A helical minibinder for a DUF167 protein

Near one end of our target, a lysine stands on a helix, offering a binder both a greasy stalk to lean on and a positive tip to pair with. The target is a DUF167 domain-containing protein from Nitrogeniibacter aestuarii, and our binder has 70 residues. Every structure and effect you will hear about is a model's prediction, and none has been checked by experiment.

Here is the target: MQVSADEVVLRLHIQPGAKTSGFAGRHGDAMKLRLAAPPVDGKANKALLAYLADFCGLPKSRVELVSGHTSRAKRVRLSGLSVSGLERLKDLD

And here is the starting binder: MSMREFVYQLVQRIIRALAEERERTLRRPARGLGGRMRKRRKLRVIDRLTVEHKELAVRMEAEARARAAQ

Predicted complex (target, then binder):
């Protein structure tokens, strides 16, 4: 079952070309995410969505890039986050 | 705003949305026995999810109080 508020949009500042992927604190209102992917928009975006899906325990179909396809400032929609996914997100600080 | 604060606000929004969906579900007429059974199942799922999210919120509130006491 899906309720309207079980969709959330994360604001991210992406740093491609990293050795390993991982969250790296805040950048303004956005979360910084280092991404182990080349700085090529298609590959970086694909790697981002896959990383977030795995991190949140969501199938890829529930992770959607909403904006920022050619920008480091990206907005990603997550649908159907479980309590365990929320617990993982809260501990990123 | 920290990730913990962001997630806490998100959990509160989810709890509110579950209450709204519960109200919409209660208002929706059920068609026959099958419709009544689906409605009851949906309400049980909503209530279980509400409990789970409220329990997470309580744990996060307790963690915040413990950090403030240090």
């Amino acid at each position: 079952m899906q309720v309207s508020a079980d969709e959330v949009v994360l604001r991210l500042h992406i740093q491609p070309g990293a050795k390993t992927s991982g969250f790296a604190g805040r950048h303004g209102d956005a979360m910084k995410l280092r991404l182990a992917a080349p700085p090529v928009d298609g590959k970086a975006n694909k790697a981002l969505l896959a990383y977030l899906a795995d991190f949140c325990g969501l199938p890829k179909s529930r992770v959607e890039l909403v904006s920022g396809h050619t920008s480091r400032a990206k907005r990603v929609r997550l649908s159907g986050l479980s309590v365990s996914g929320l617990e993982r997100l809260k501990d990123l600080d | 705003m920290s990730m913990r604060e962001f997630v806490y606000q998100l959990v509160q929004r989810i709890i509110r949305a579950l209450a709204e969906e519960r109200e919409r579900t209660l208002r929706r007429p059920a068609r026959g026995l099958g419709g009544r059974m689906r409605k009851r199942r949906k309400l049980r799922v909503i209530d279980r999810l509400t409990v789970e999210h409220k329990e997470l919120a309580v744990r996060m509130e307790a963690e915040a109080r413990a950090r403030a006491a240090q």

That lysine is the target's Lys90, and the binder meets it with two helices. From the first, Met3, Val7 and Leu10 lie against a nonpolar patch that includes the target's Val8, Leu86 and Leu89. The second runs from the target's Met1 to its Val83, Glu87 and Lys90. We compare each candidate with the running best, beginning with this design.

We start with valine in place of the binder's Ile14 and glutamate in place of its Val45. Probably, the pair leaves the binder holding the target more tightly, as modelled. Ile14 only grazes the target's Ala5 and Leu86, whereas valine rests against its Asp6. Glu45 gives up the old contact with the target's Met1, and the binder's Leu56 leaves the target's Leu86. These contacts don't readily explain the gain, and we can't credit either replacement alone. Both go forward as the running best.

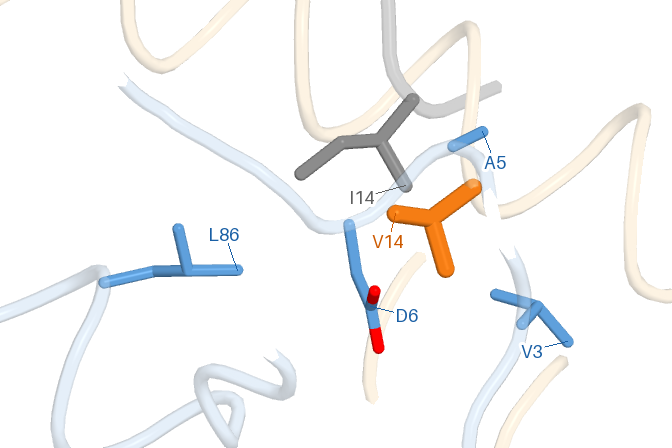
Valine in place of Ile14 near the target's Val3, Ala5, Asp6 and Leu86, with the old side chain gray, the new one orange and target residues blue. Dashes in these pictures mark polar contacts in a single prediction; the text goes by what most predictions agree on, which may be fewer bonds.

Next come glycine in place of the binder's Ala19 and alanine in place of its Val51. In their presence, predicted binding appears unaffected. Neither position keeps in touch with the target, before or after, so trimming them presumably removes nothing the interface uses. The running best stays.

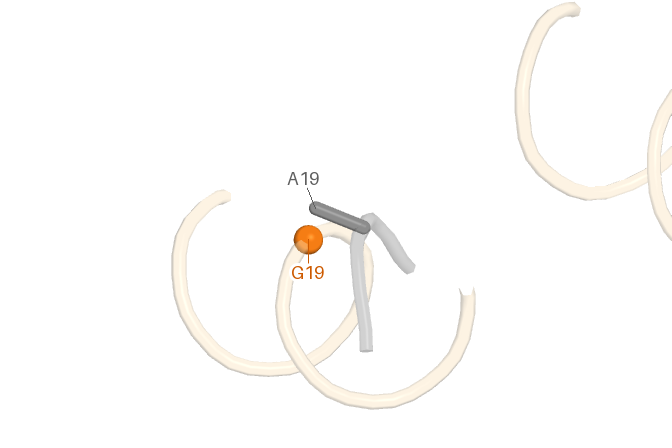
Glycine in place of Ala19, with no target residue near enough to draw.

Now put asparagine in place of Leu56, on the binder's second helix. The change seems to hurt predicted binding badly. Leucine spans the target's Val83, Glu87 and Lys90, while asparagine reaches only Val83. Charged residues have hydrocarbon stalks, and a leucine can cover them in a way that a short, polar amide presumably cannot. We keep leucine.

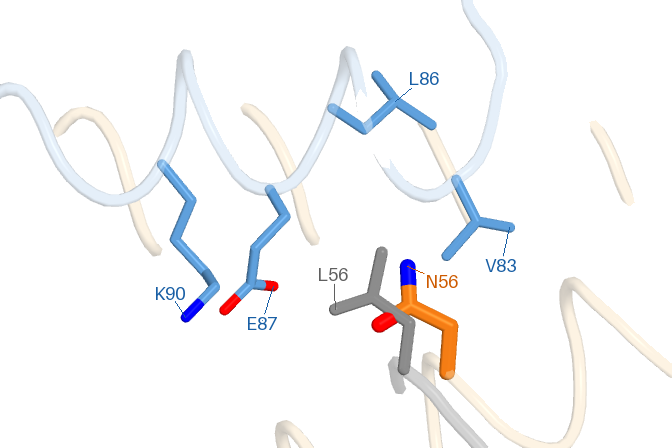
Asparagine in place of Leu56, beside the target's Val83, Leu86, Glu87 and Lys90.

On the binder's first helix, take methionine in place of Phe6. This variant's computed affinity, set against the running best, comes out ahead. Both side chains sit on the target's Val8, but new contacts appear around them. The binder's Met3 reaches the target's Leu89, its Leu56 regains Leu86, and its Arg13 makes a hydrogen bond to the backbone of the target's Glu7. Perhaps a flexible nonpolar chain lets the helix settle better than a rigid ring does. Met6 joins the running best.

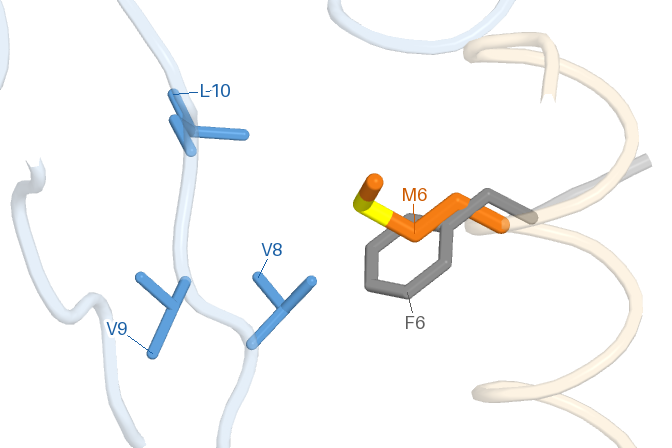
Methionine in place of Phe6, beside the target's Val8, Val9 and Leu10.

The next candidate has tyrosine in place of the binder's Val14 and histidine in place of its Ile46. If the binder takes these on, its engagement with the target is predicted to suffer. Position 14 still meets the target's Val3 and Asp6, and position 46 still meets its Met1. Yet the binder's Leu18 loses the target's Val3, and its Met3 loses the target's Asp93. The rings may push the partners apart, though we can't say which is responsible. We keep neither.

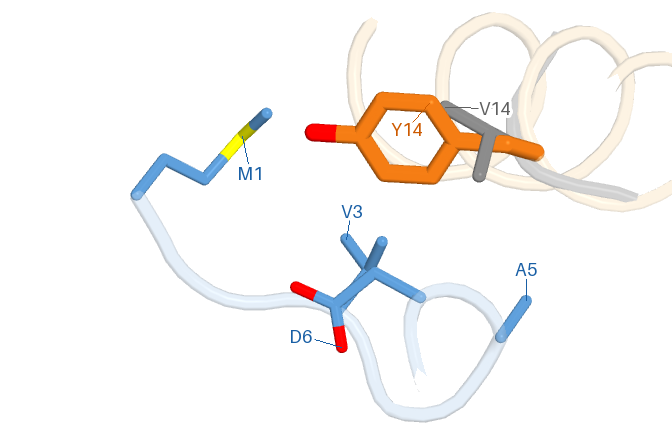
Tyrosine in place of Val14, beside the target's Met1, Val3, Ala5 and Asp6.

Consider glutamine in place of Arg4, early in the binder's first helix. What this produces is essentially unaltered predicted binding. Arginine lies against the target's Lys90 and Asp93, with a backbone hydrogen bond to Asp93, but it also brings positive charge close to the lysine. Glutamine still leans on Lys90, shedding both the repulsion and the Asp93 contacts. The gain and loss may cancel, and Arg4 stays.

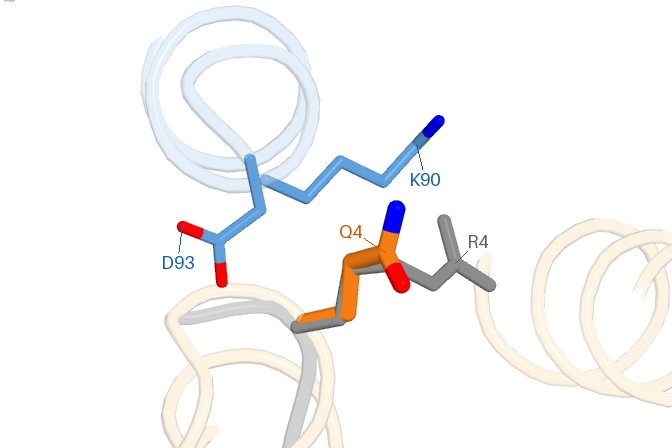
Glutamine in place of Arg4, beside the target's Lys90 and Asp93.

Then we have alanine in place of Leu49, on the binder's second helix. Probably, this leaves the modelled grip just as tight. Alanine still touches the target's Met1, as leucine does, although the binder's Met3 slips off the target's Asp93. The extra bulk of leucine apparently buys little here. The running best is unchanged.

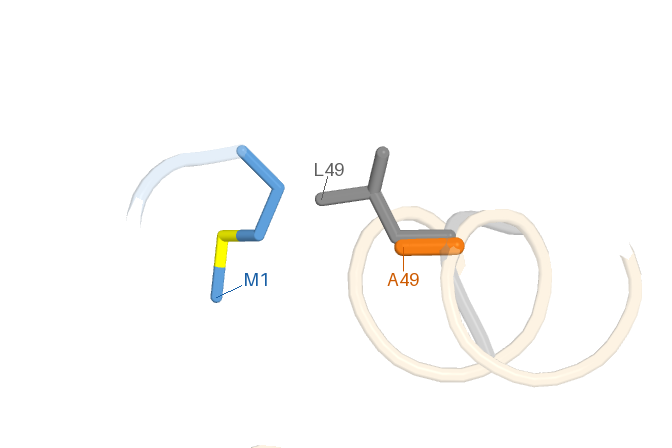
Alanine in place of Leu49, beside the target's Met1.

Back on the binder's first helix, put tyrosine in place of Arg13. In its presence, predicted binding appears greatly diminished. The hydrogen bond to the backbone of the target's Glu7 is gone, and tyrosine merely brushes Glu7 and Val8. The whole binder shifts, with its Met3, Met6 and Leu10 losing the target's Leu10, Val8 and Asp6, respectively. Arginine's long, flexible arm plausibly reaches that backbone in a way a stiff ring cannot. We keep Arg13.

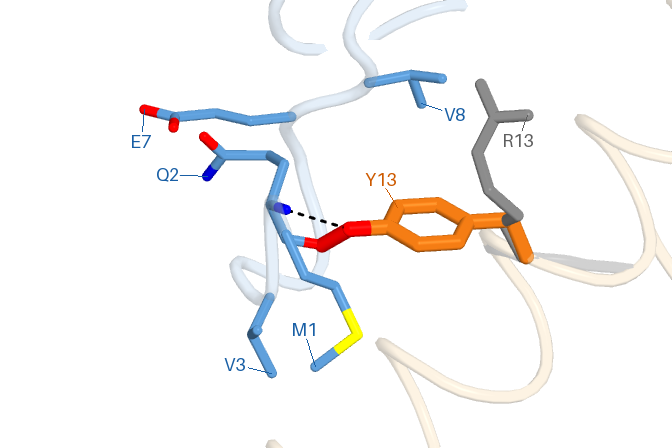
Tyrosine in place of Arg13, with the two models superimposed, showing the target's Met1, Gln2, Val3, Glu7 and Val8.

Now take valine in place of the binder's His53 together with glutamate in place of its Leu56. The change seems to hurt predicted binding severely. In the running best, His53 rests on the target's Val83, and Leu56 covers Val83, Leu86, Glu87 and Lys90. The variant has no reliable placement, so there are no new contacts to read. A negative charge on nonpolar surface beside Glu87 is a plausible cause, consistent with the asparagine result, but Val53 may share the blame. We drop both.

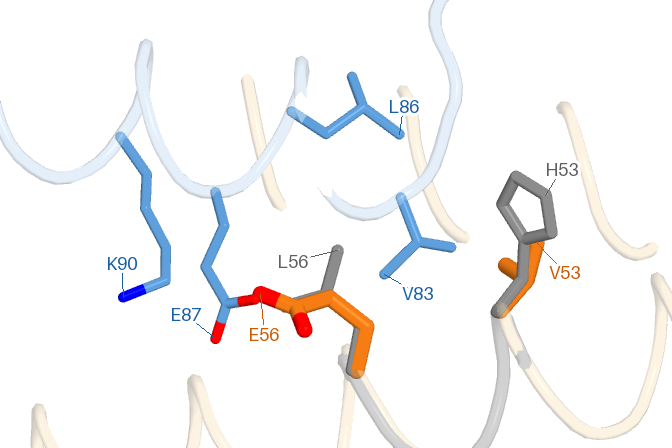
Glutamate in place of Leu56 and valine in place of His53, with the models superimposed, near the target's Val83, Leu86, Glu87 and Lys90.

In the binder's opening loop, we try arginine in place of Ser2. The predicted affinity, set against the running best, comes out even. Serine makes a hydrogen bond to the target's Asp93, while arginine only skims Asp93 and Arg26. That bond seems dispensable, perhaps because loose chain ends gain little from pairing. Ser2 stays.

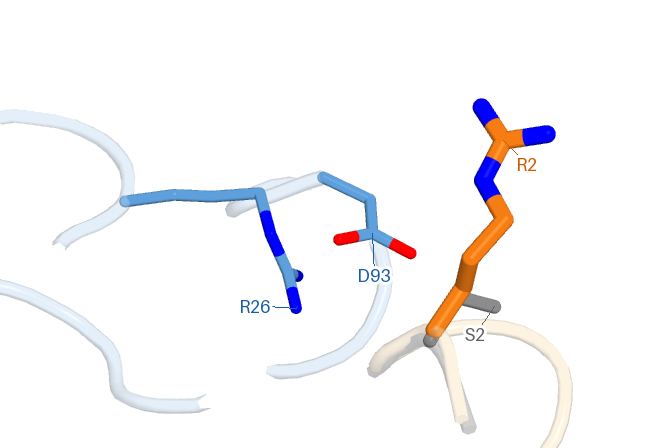
Arginine in place of Ser2, near the target's Arg26 and Asp93.

On the binder's second helix, consider arginine in place of Lys42. If the binder takes this on, its modelled engagement will likely be preserved. Lysine lies against the target's Met1, and arginine keeps the charge but finds no lasting partner. This contact, too, appears to carry little weight. We stay with the running best.

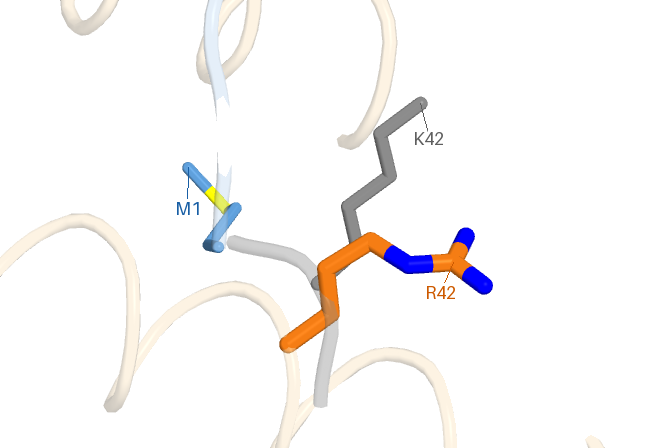
Arginine in place of Lys42, near the target's Met1.

Arginine in place of the binder's Ser2 returns, now with glycine in place of its Glu52. What the pair produces is much the same predicted binding. This time Arg2 trades serine's bond to the target's Asp93 for contact with the target's Arg26, despite their like charges, and the binder's Met3 loses Asp93. Position 52 just grazes the target's Val83 either way, so the glutamate side chain seems unnecessary. Neither replacement goes forward.

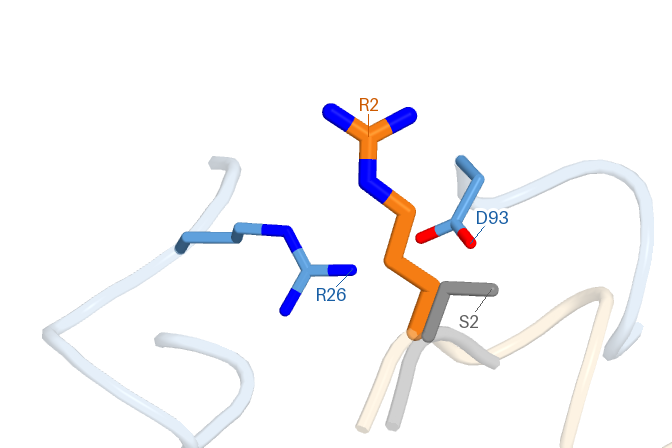
Arginine in place of Ser2 in the paired candidate, near the target's Arg26 and Asp93.

Next is glycine in place of the binder's Leu49. Probably, this leaves the binder holding on about as tightly in the model. Unlike leucine or alanine, glycine has no persistent contact with the target's Met1, which strengthens the inference that this position contributes little. The running best keeps Leu49.

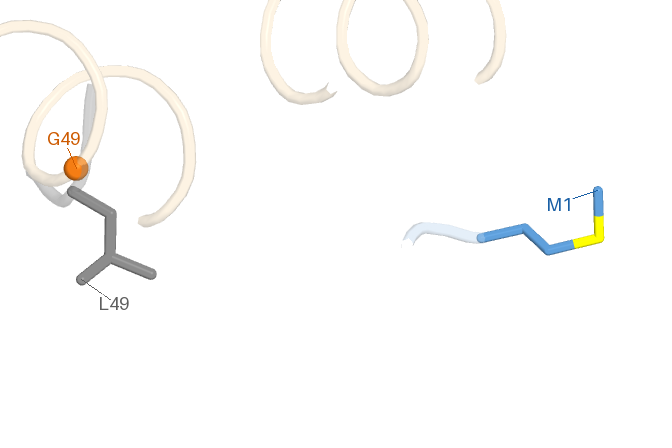
Glycine in place of Leu49, near the target's Met1.

Now put glutamine in place of the binder's Met6. In its presence, computed binding appears diminished. Both residues lie on the target's Val8, so the contacts alone don't account for it. Glutamine is similarly long and flexible, but its amide prefers water to a valine. Recalling phenylalanine, we can infer that this spot favors a side chain both pliable and nonpolar. Met6 stays.

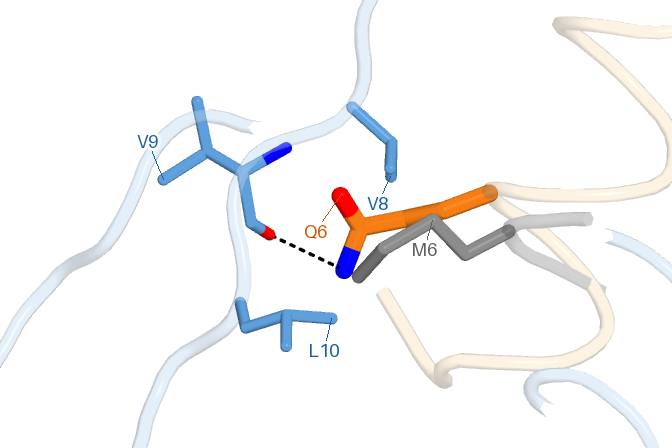
Glutamine in place of Met6, beside the target's Val8, Val9 and Leu10.

With isoleucine in place of the binder's Val14, we revisit the starting residue. The change seems to do next to nothing to predicted binding. Isoleucine meets the target's Val3 and Asp6 just as valine does, and the binder's Met3 picks up the target's Met31. This hints that our earlier gain owes more to Glu45, although Met6 has arrived since and clouds the comparison. We keep valine.

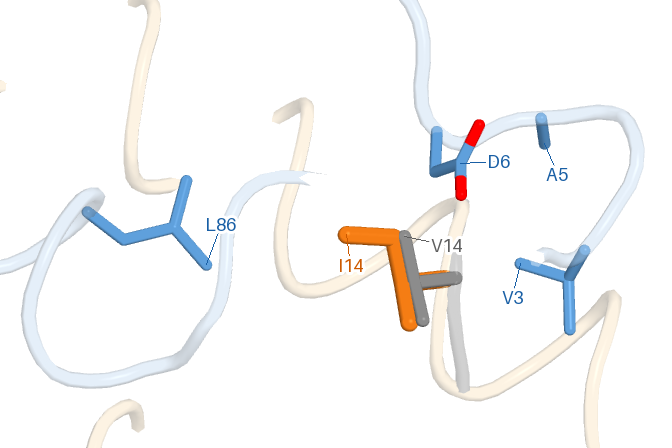
Isoleucine in place of Val14, near the target's Val3, Ala5, Asp6 and Leu86.

Take tyrosine in place of Glu52, on the binder's second helix. The predicted affinity, set against the running best, comes out far behind. Glutamate hardly touches the target's Val83, yet with tyrosine the binder has no dependable modelled position, so contacts can't tell us why. Since glycine is tolerated, one guess is that a bulky ring crowds the target's helix. Glu52 remains.

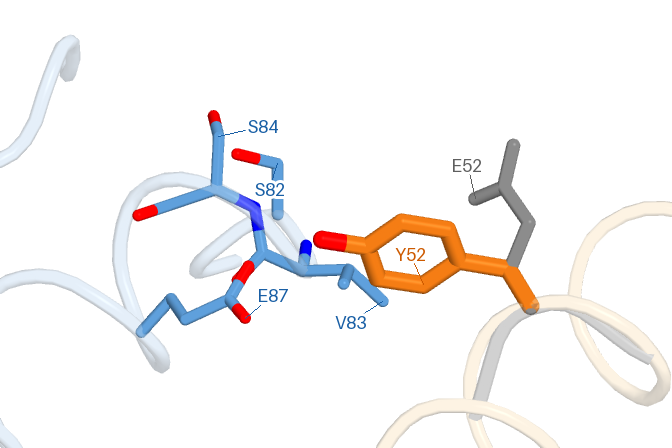
Tyrosine in place of Glu52, with the models superimposed, near the target's Ser82, Val83, Ser84 and Glu87.

Now combine tyrosine in place of the binder's Arg13 with tyrosine in place of its Glu45. If the binder takes on both, its engagement is expected to be greatly impaired. The binder shifts across the target. Tyr13 abandons Glu7 for the target's Leu10, Arg11, Ala30 and Met31, bonding to the backbone of Arg11. Where Glu45 only skirts the target's Met1, Tyr45 rests on its Ala5 and Asp6 and bonds to its Leu81 backbone. Meanwhile, the binder's Met3 and Arg4 lose their backbone bonds to the target's Asp93. Fresh contacts need not mean a better fit, and since Tyr13 alone already costs heavily, we can't judge Tyr45. Neither is kept.

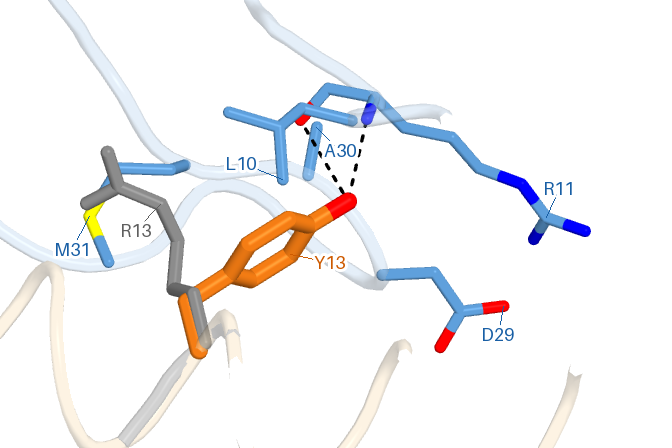
Tyrosine in place of Arg13, with the models superimposed, showing the target's Leu10, Arg11, Asp29, Ala30 and Met31.

So the best design overall carries Met6, Val14 and Glu45. It is predicted to bind far better than the start, with a confidently modelled interface.

Here is its sequence: MSMREMVYQLVQRVIRALAEERERTLRRPARGLGGRMRKRRKLREIDRLTVEHKELAVRMEAEARARAAQ

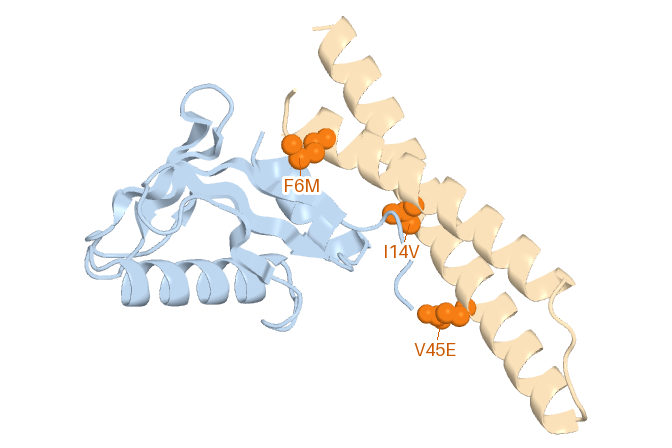
The final complex, with the target pale blue, the binder pale orange and side chains that differ from the start as orange spheres.

What does this target want? The predictions favor nonpolar cover for its helix, notably leucine at binder position 56, across the target's Val83, Leu86, Glu87 and Lys90. They favor a flexible, nonpolar methionine at binder position 6, over the target's Val8, and arginine at 13, reaching the backbone of its Glu7. Valine and isoleucine serve equally at 14. The binder's Met3, Val7 and Leu10 fill the nonpolar patch, and its Arg59 and Glu63 form salt bridges with the target's Glu87 and Lys90, though no candidate probes those positions.

Binder positions 2, 4, 42 and 49 look forgiving, as do 19 and 51, away from the interface. The predictions argue against polar residues at 6 and 56, against tyrosine at 13 or 52, and against pairing tyrosine at 14 with histidine at 46.